# Reading a minibinder's interface with CheW

## The starting design

The target is the chemotaxis protein CheW from Methanomicrobiales, possibly one domain of it, and the binder is a 70-residue minibinder.

Target sequence: MHDVVEFALGKENYALDIEYAREIVEMMPITPIPRAPHYLKGIINLRGEITNILDINQMLGISASTEFGGKKIIILSPEACGGENIGIIVDDVYSVIQIHEADIEHLGDSITELSGYIKGILQVSGRGLTEKKDEKNLLIWIDIYRLLSDLLGE

Starting binder: NPYVSKEEYLEAKELYKKRKGEFEAYVEANKKNPEEYQEFDAENYEKAVAYVQAKYEYREAKRIYLKNLQ

A model of the two together, with the target as the first chain:
């Protein structure tokens, strides 16, 4: 049984384990870093602490074609990122949902480098991004710890 | 194919250490003299930007250098 944060990014719905989410804040102006790698959007000052703001779209194979940027920043817990203050930009955050083992479709071992950040596919009924009765909601369950480790070179 | 020499990697590492120390010292001095600092002080941001820039430049240099050793 797992609690996950449901969020939207690009054209898909995602989930990350609740233990890796410290807080969710509204989008705010981000100070750019000169010559930063494409995934580093910049920094914010969140209550006196400097937080590095990352764009994980490319790691998930998401096209950066939308004119509308993310509406939220998920501030990650230290466990996700080796004690660093990191936030990720997402399009929206909807809910915390409880996932049972029966809701999980685990991925096999014949998977590309990109899919190595996907822990499974979650099938959840009638919550989060859709309120349609009896419609299952598919969430891509990401391994944020592994994604950040690879992105940041650990 | 990106390439980073050993010298470039070590230079990035030393610059990162320097900028980190400068930022941390500035933050500590800021705590001692709060009346002299404005909220969202431009110099504070400059030092944070320099620190984070050096951090990610070192991170990228390290990744490329280690990959080239394979």
């Amino acid at each position: 049984m797992h609690d996950v944060v449901e969020f939207a990014l690009g054209k898909e719905n995602y989930a990350l384990d609740i233990e890796y989410a410290r807080e969710i804040v509204e989008m705010m102006p981000i100070t750019p870093i000169p010559r930063a790698p494409h995934y580093l959007k910049g920094i914010i000052n969140l209550r006196g602490e400097i937080t590095n703001i990352l764009d994980i779209n490319q790691m998930l194979g998401i096209s950066a074609s939308t004119e509308f940027g993310g509406k939220k920043i998920i501030i990650l817990s230290p466990e996700a990122c080796g004690g660093e203050n990191i936030g990720i930009i997402v399009d929206d955050v909807y809910s915390v949902i409880q996932i049972h083992e029966a809701d999980i479709e685990h991925l096999g071992d014949s998977i590309t480098e990109l899919s190595g950040y996907i822990k499974g596919i979650l099938q959840v009924s009638g919550r989060g991004l859709t309120e349609k009765k009896d419609e299952k909601n598919l969430l891509i369950w990401i391994d944020i710890y592994r994604l950040l480790s690879d992105l940041l070179g650990e | 194919n990106p390439y980073v020499s050993k010298e470039e990697y070590l230079e990035a590492k030393e610059l990162y250490k320097k900028r980190k120390g400068e930022f941390e010292a500035y933050v500590e001095a800021n705590k001692k003299n709060p009346e002299e600092y404005q909220e969202f002080d431009a110099e504070n941001y400059e030092k944070a930007v320099a620190y984070v820039q050096a951090k990610y430049e070192y991170r990228e240099a390290k990744r490329i250098y280690l990959k080239n050793l394979q």

The binder lays its second helix across the target. Its V49 and V52 rest on target I33, and its Y56 sits among target P37, Y39, L40, N52 and L152. Around these, binder K55 and R59 form salt bridges with target E84, and binder E57 with target R35. F23, in the first helix, and A48 cover target I50, while loop residue F40 meets target N45.

All structures and changes in binding described here come from computation, not measurement. Each step mutates the best design so far and is compared with it, and every mutation is in the binder.

## The face of helix 2

Step 1 combines K55Y and Y56T, and is predicted to weaken binding greatly. No reliable pose emerges. Tyrosine cannot reproduce the lysine's salt bridge to target E84, and threonine is probably too short to fill the old ring's site around target L40. Either loss could matter.

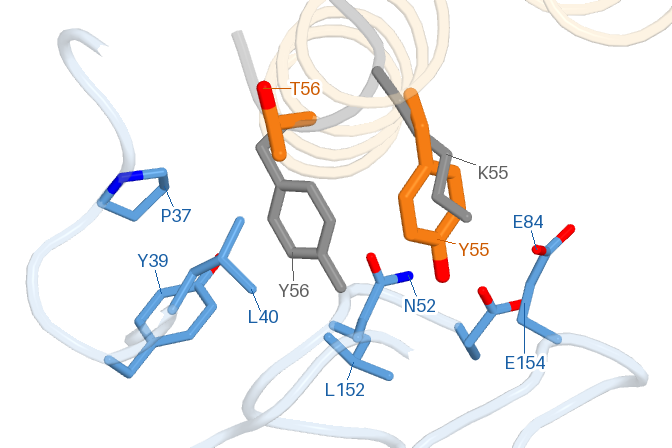
Y56T and K55Y near target Y39, L40, N52 and E84, with old side chains gray, new ones orange and target residues blue. In every panel, a dashed line is a polar contact in that particular model; the discussion ignores those that don't recur across predictions.

In step 2, K6E and Y56W are predicted to strengthen binding, and both are carried forward. Position 6 makes no steady contact, so the tryptophan is the likelier cause. It keeps the hydrogen bond to target N52 and reaches target L54, though it leaves P37. Better filling of this hydrophobic pocket seems to outweigh the hydrogen bonds that binder K55 and E60 lose.

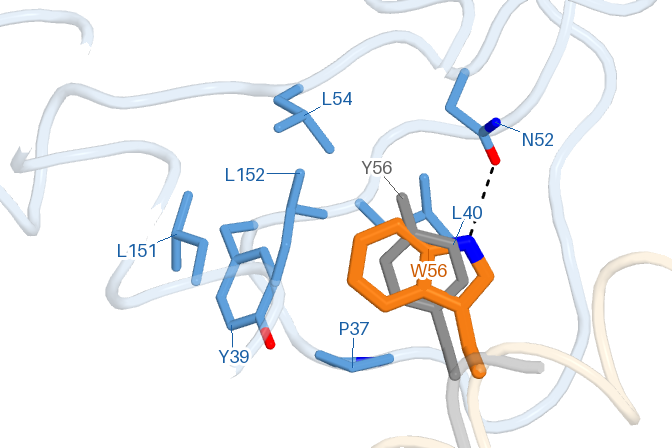
Y56W among target Y39, L40, N52, L54 and L152.

Step 3 tries Y45H, Q53W and R59M, and predicted binding weakens sharply. The binder can no longer be placed with confidence. Y45 touched target T31, Q53 hydrogen-bonded to the backbone of target P34, and R59 held both target E84 and the backbone of L152. With all these disturbed, the cause cannot be separated.

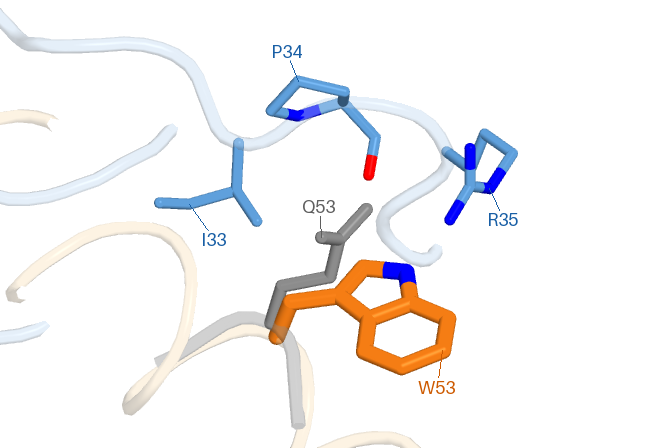
Q53W beside target I33, P34 and R35.

Step 4, with Q38N, V49L and K55Y, is also predicted to weaken binding severely. Its pose is uncertain. Q38 bonded to target N45 through its backbone, which asparagine shares. Likelier suspects are the lost K55 salt bridge and the longer leucine, where valine fitted against target I33 and P34.

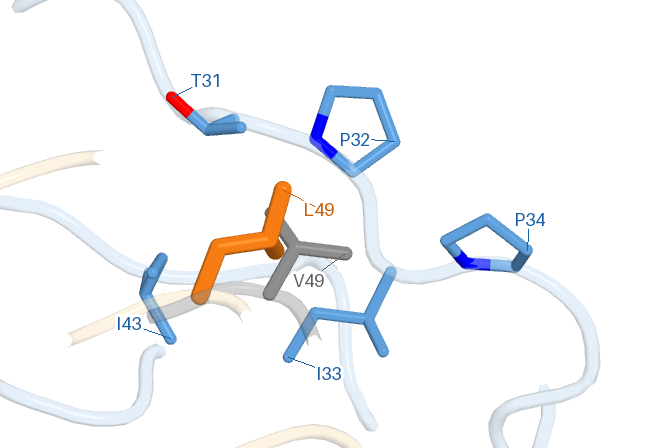
V49L next to target I33, P34 and I43.

V49F and R59W make up step 5, which is expected to weaken binding substantially. No dependable complex forms in the model. Phenylalanine may crowd target I33 and P34, while tryptophan gives up the charge that paired with target E84.

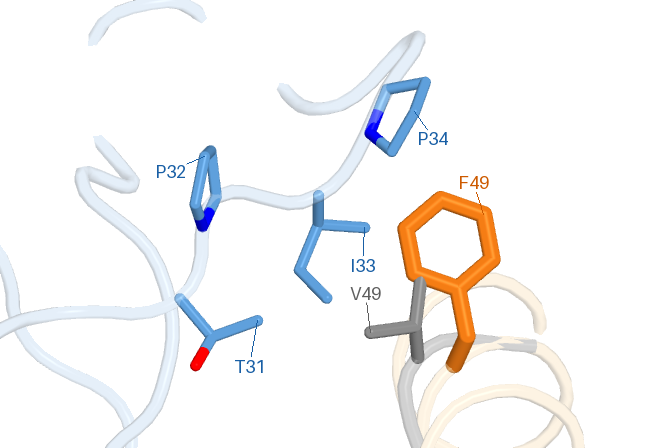
V49F alongside target T31, P32, I33 and P34.

Step 6 brings Q38D, W56Y and R59E, and predicted binding becomes far weaker. The binder finds no settled position. Tyrosine at 56 supported a pose in the starting design, so that reversal is unlikely to be the whole explanation. Glutamate at 59 could repel target E84, which arginine attracted.

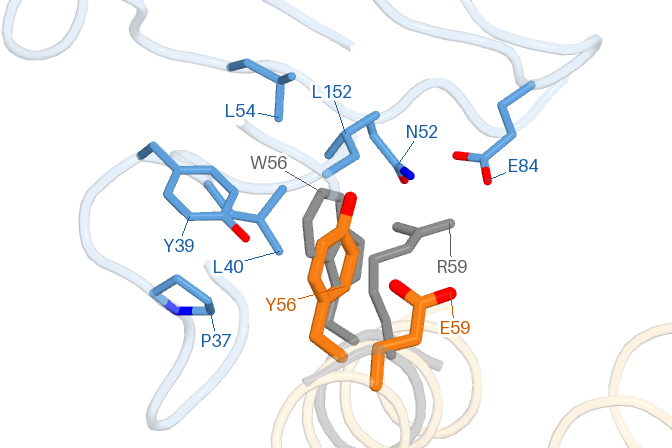
W56Y and R59E near target L40, N52, E84 and L152.

## The edges of the interface

In step 7, R59T with R63Q is predicted to weaken binding. Threonine still touches target L152 but loses the bond to its backbone and the salt bridge to target E84. Q63 trades a backbone hydrogen bond at target L151 for one at D150 and touches G153. Binder E57 also parts from target R35, so the net loss of charge pairing is a plausible cause.

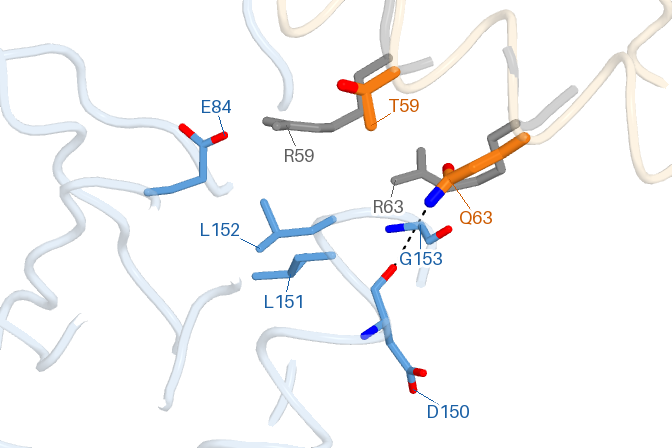
R59T and R63Q with target E84, D150, L151 and L152.

Step 8 pairs F23I with Q53E, and modelled binding weakens. Isoleucine only grazes target I50, which the ring covered. Glutamate gains a salt bridge to target R35 but loses its hold on target P34, and binder Y37 leaves target R47. An exposed salt bridge competes with water and may not repay such losses.

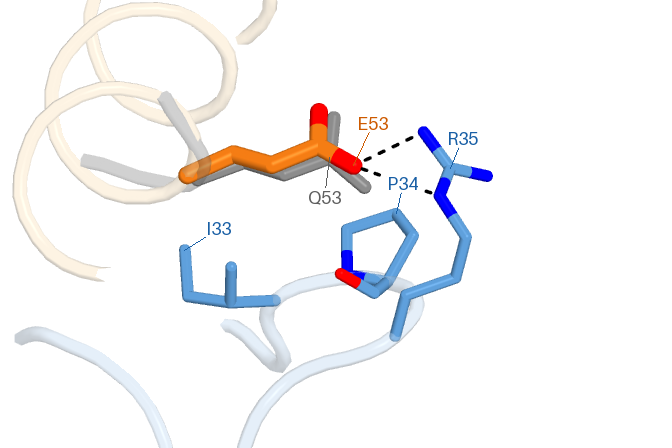
Q53E facing target I33, P34 and R35.

Step 9 introduces N44M and K55Q, which are predicted to strengthen binding and are kept. Position 44 has no lasting contact before or after, and Q55 merely brushes target N52 and E84, where lysine made a salt bridge. The contacts do not explain the gain, but they suggest that this bridge is dispensable.

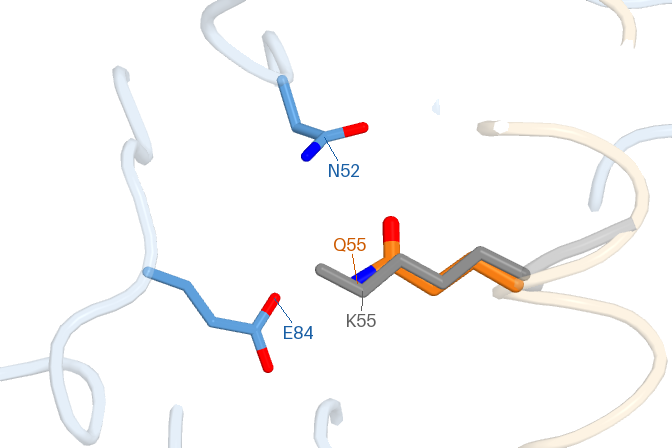
K55Q beside target N52 and E84.

With A48I, Q55F and R59K, step 10 leaves predicted binding about unchanged, so none is kept. I48 stays on target I50, F55 lies against target E84 and L152, and K59 pairs with target E154 instead of E84. The pose shifts: binder W56 gains target L151, while binder Y37, Q38 and F40 lose their contacts with target R47 and N45. Gains and losses appear to cancel. A ring at 55 can evidently be accommodated, at least in this combination.

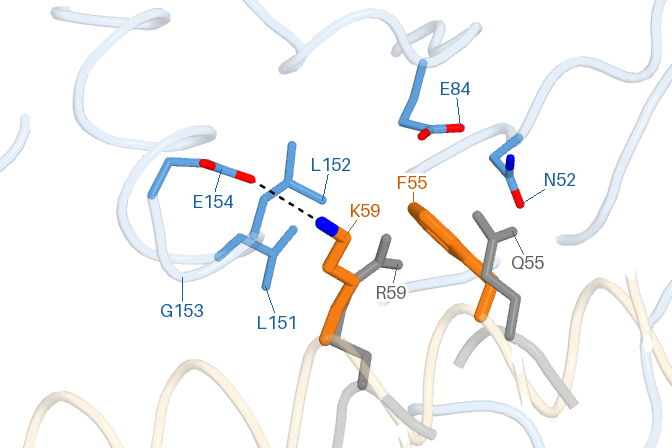
R59K and Q55F near target E84, L152 and E154.

## The binder's loop and the flanks of helix 2

Step 11 tests F40I and V49W, and is predicted to weaken binding drastically. The model offers no trustworthy pose. Isoleucine replaces a ring that spanned target N45, G48 and I50, and tryptophan adds bulk against target I33. Every enlargement of V49 has accompanied a lost pose, which suggests tight space, although none was tried alone.

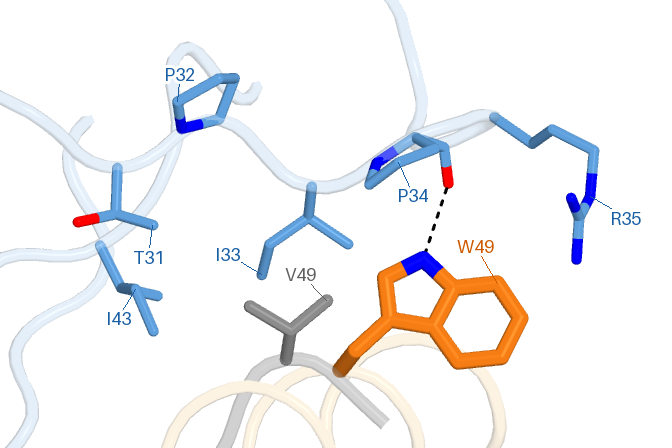
V49W by target I33, P34 and I43.

For Q55D and R63D in step 12, the prediction is much weaker binding. Neither aspartate holds a steady contact, and binder R59 comes away from target L152. Added negative charge near acidic target residues such as E84 and D150 may push this end of the helix away.

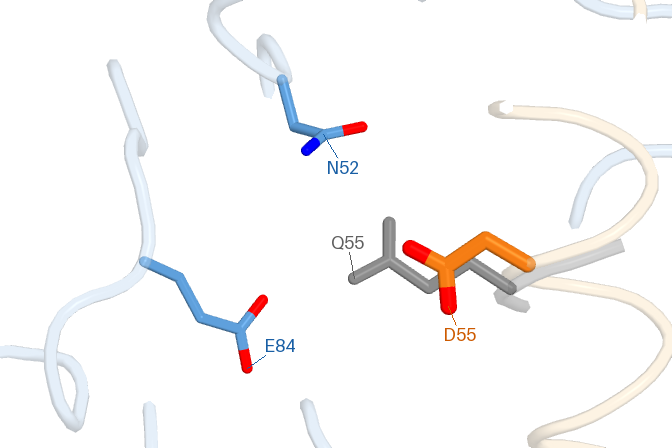
Q55D near target N52 and E84.

Step 13, F40L with R63Y, is predicted to weaken binding. Leucine keeps target N45 and I50 but misses G48, perhaps because it is less broad than the ring. Position 63 makes no steady contact in either form, although the tyrosine does remove a positive charge.

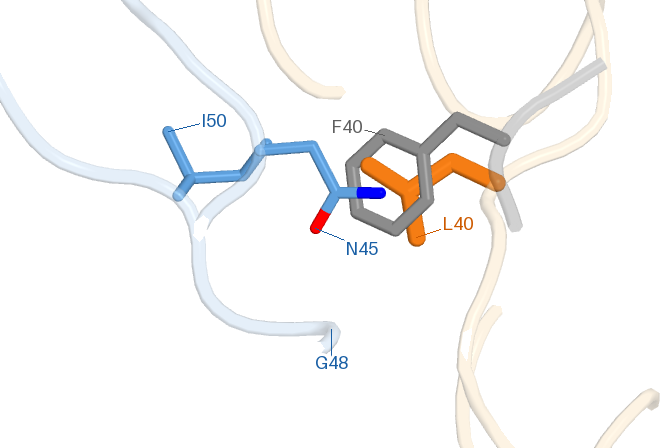
F40L with target N45, G48 and I50.

Step 14 makes Y37I, Q53R and E57Y, with little change in predicted binding, and is set aside. Isoleucine still meets target R47. Arginine preserves the glutamine's contacts with target I33 and P34, despite the like charge of target R35 nearby. Y57 gives up the salt bridge to R35, which therefore seems to be optional.

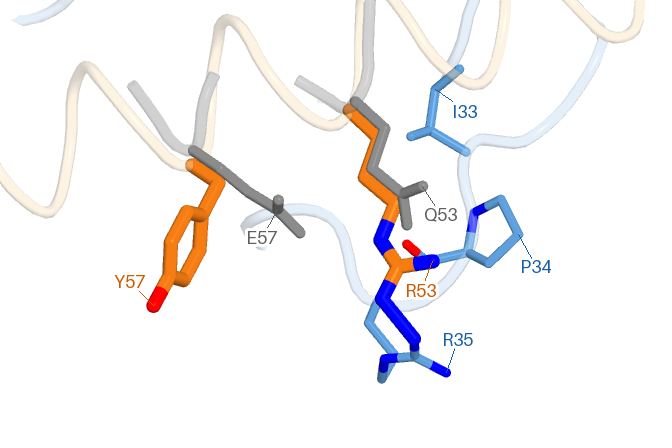
Q53R and E57Y around target I33, P34 and R35.

In step 15, A42P, E57F and R63K are predicted to strengthen binding, giving a new best design so far. Neither P42 nor F57 steadily touches the target, and the bridge to target R35 is gone. K63, unlike the arginine it replaces, hydrogen-bonds to the backbone of target L151 and touches G153. Binder E60 also settles against target P37 and bonds to Y39. Lysine suits the free carbonyls at the end of a helix, and better anchoring there may explain the gain, though no mutation is isolated.

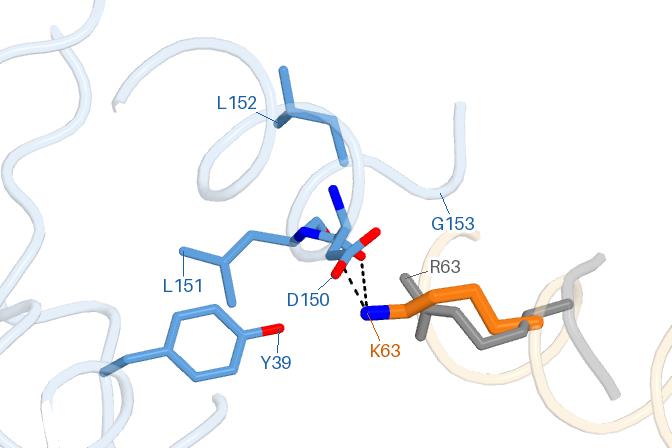
R63K beside target D150, L151, L152 and G153.

Step 16 combines F40M and V52L, and is expected to weaken binding heavily. The binder's placement becomes unreliable. Leucine may overfill the space valine occupied against target I33 and I43, and flexible methionine may cover target N45 and I50 less well than a ring.

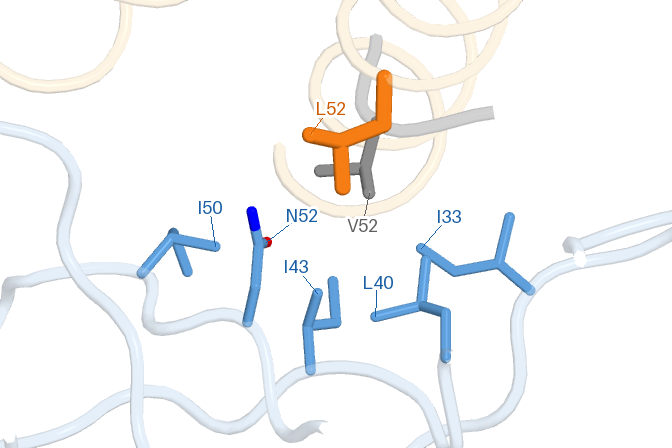
V52L among target I33, L40, I43 and I50.

Y37N and Q55S, in step 17, weaken predicted binding. Asparagine loses the tyrosine's contact with target R47, serine makes no steady contact, and binder W56 slips off target P37. Since isoleucine also reached R47, position 37 may need a sizeable nonpolar surface more than a ring as such.

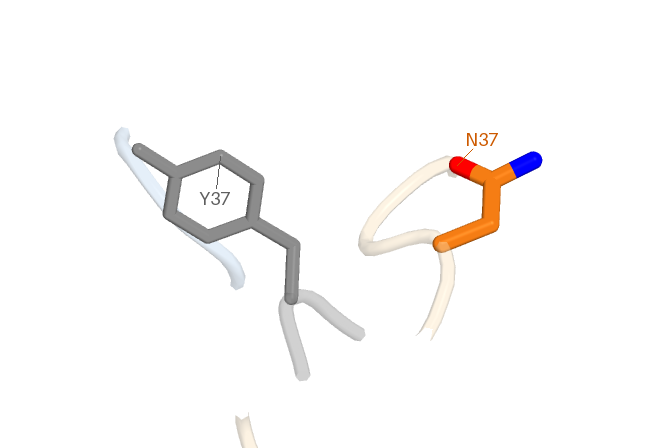
Y37N, with the old binder laid onto the new pose and no target residue close enough to draw.

## What CheW asks of a binder

The best design overall comes from step 15 and carries K6E, A42P, N44M, K55Q, Y56W, E57F and R63K. It is predicted to bind far more strongly than the starting design, with a confidently modelled interface.

Final binder: NPYVSEEEYLEAKELYKKRKGEFEAYVEANKKNPEEYQEFDPEMYEKAVAYVQAQWFYREAKKIYLKNLQ

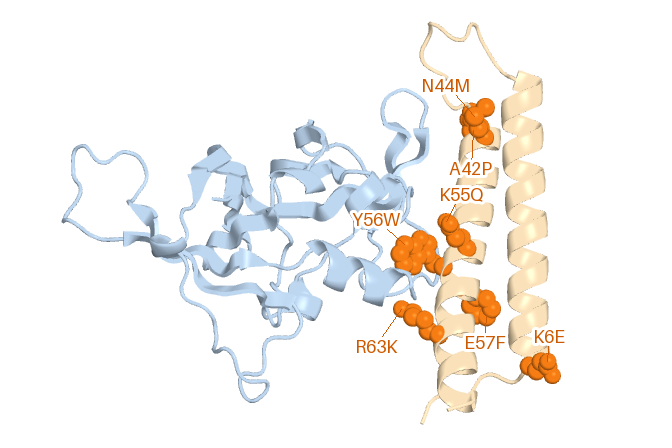
The final complex, with the target pale blue, the binder pale orange and side chains that differ from the start as orange spheres.

The predictions favor tryptophan at binder position 56, filling the pocket of target Y39, L40, L54 and L152 while hydrogen-bonding to N52. Beside it they favor compact valines at 49 and 52 against target I33, phenylalanines at 23 and 40 over target I50, and a large side chain at 37 against target R47.

Among polar contacts, they favor Q53 on the backbone of target P34, E60 on target Y39, and long, positive side chains at 59 and 63. R59 reaches target E84 and the backbone of L152, and K63 the backbone of L151. Salt bridges from 55 and 57 appear unnecessary.

They argue against enlarging the valines, replacing the rings at 23, 40 and 56 with smaller side chains, and placing acids at 55, 59 or 63. Because these mutations were all tested in combinations, each preference remains an inference.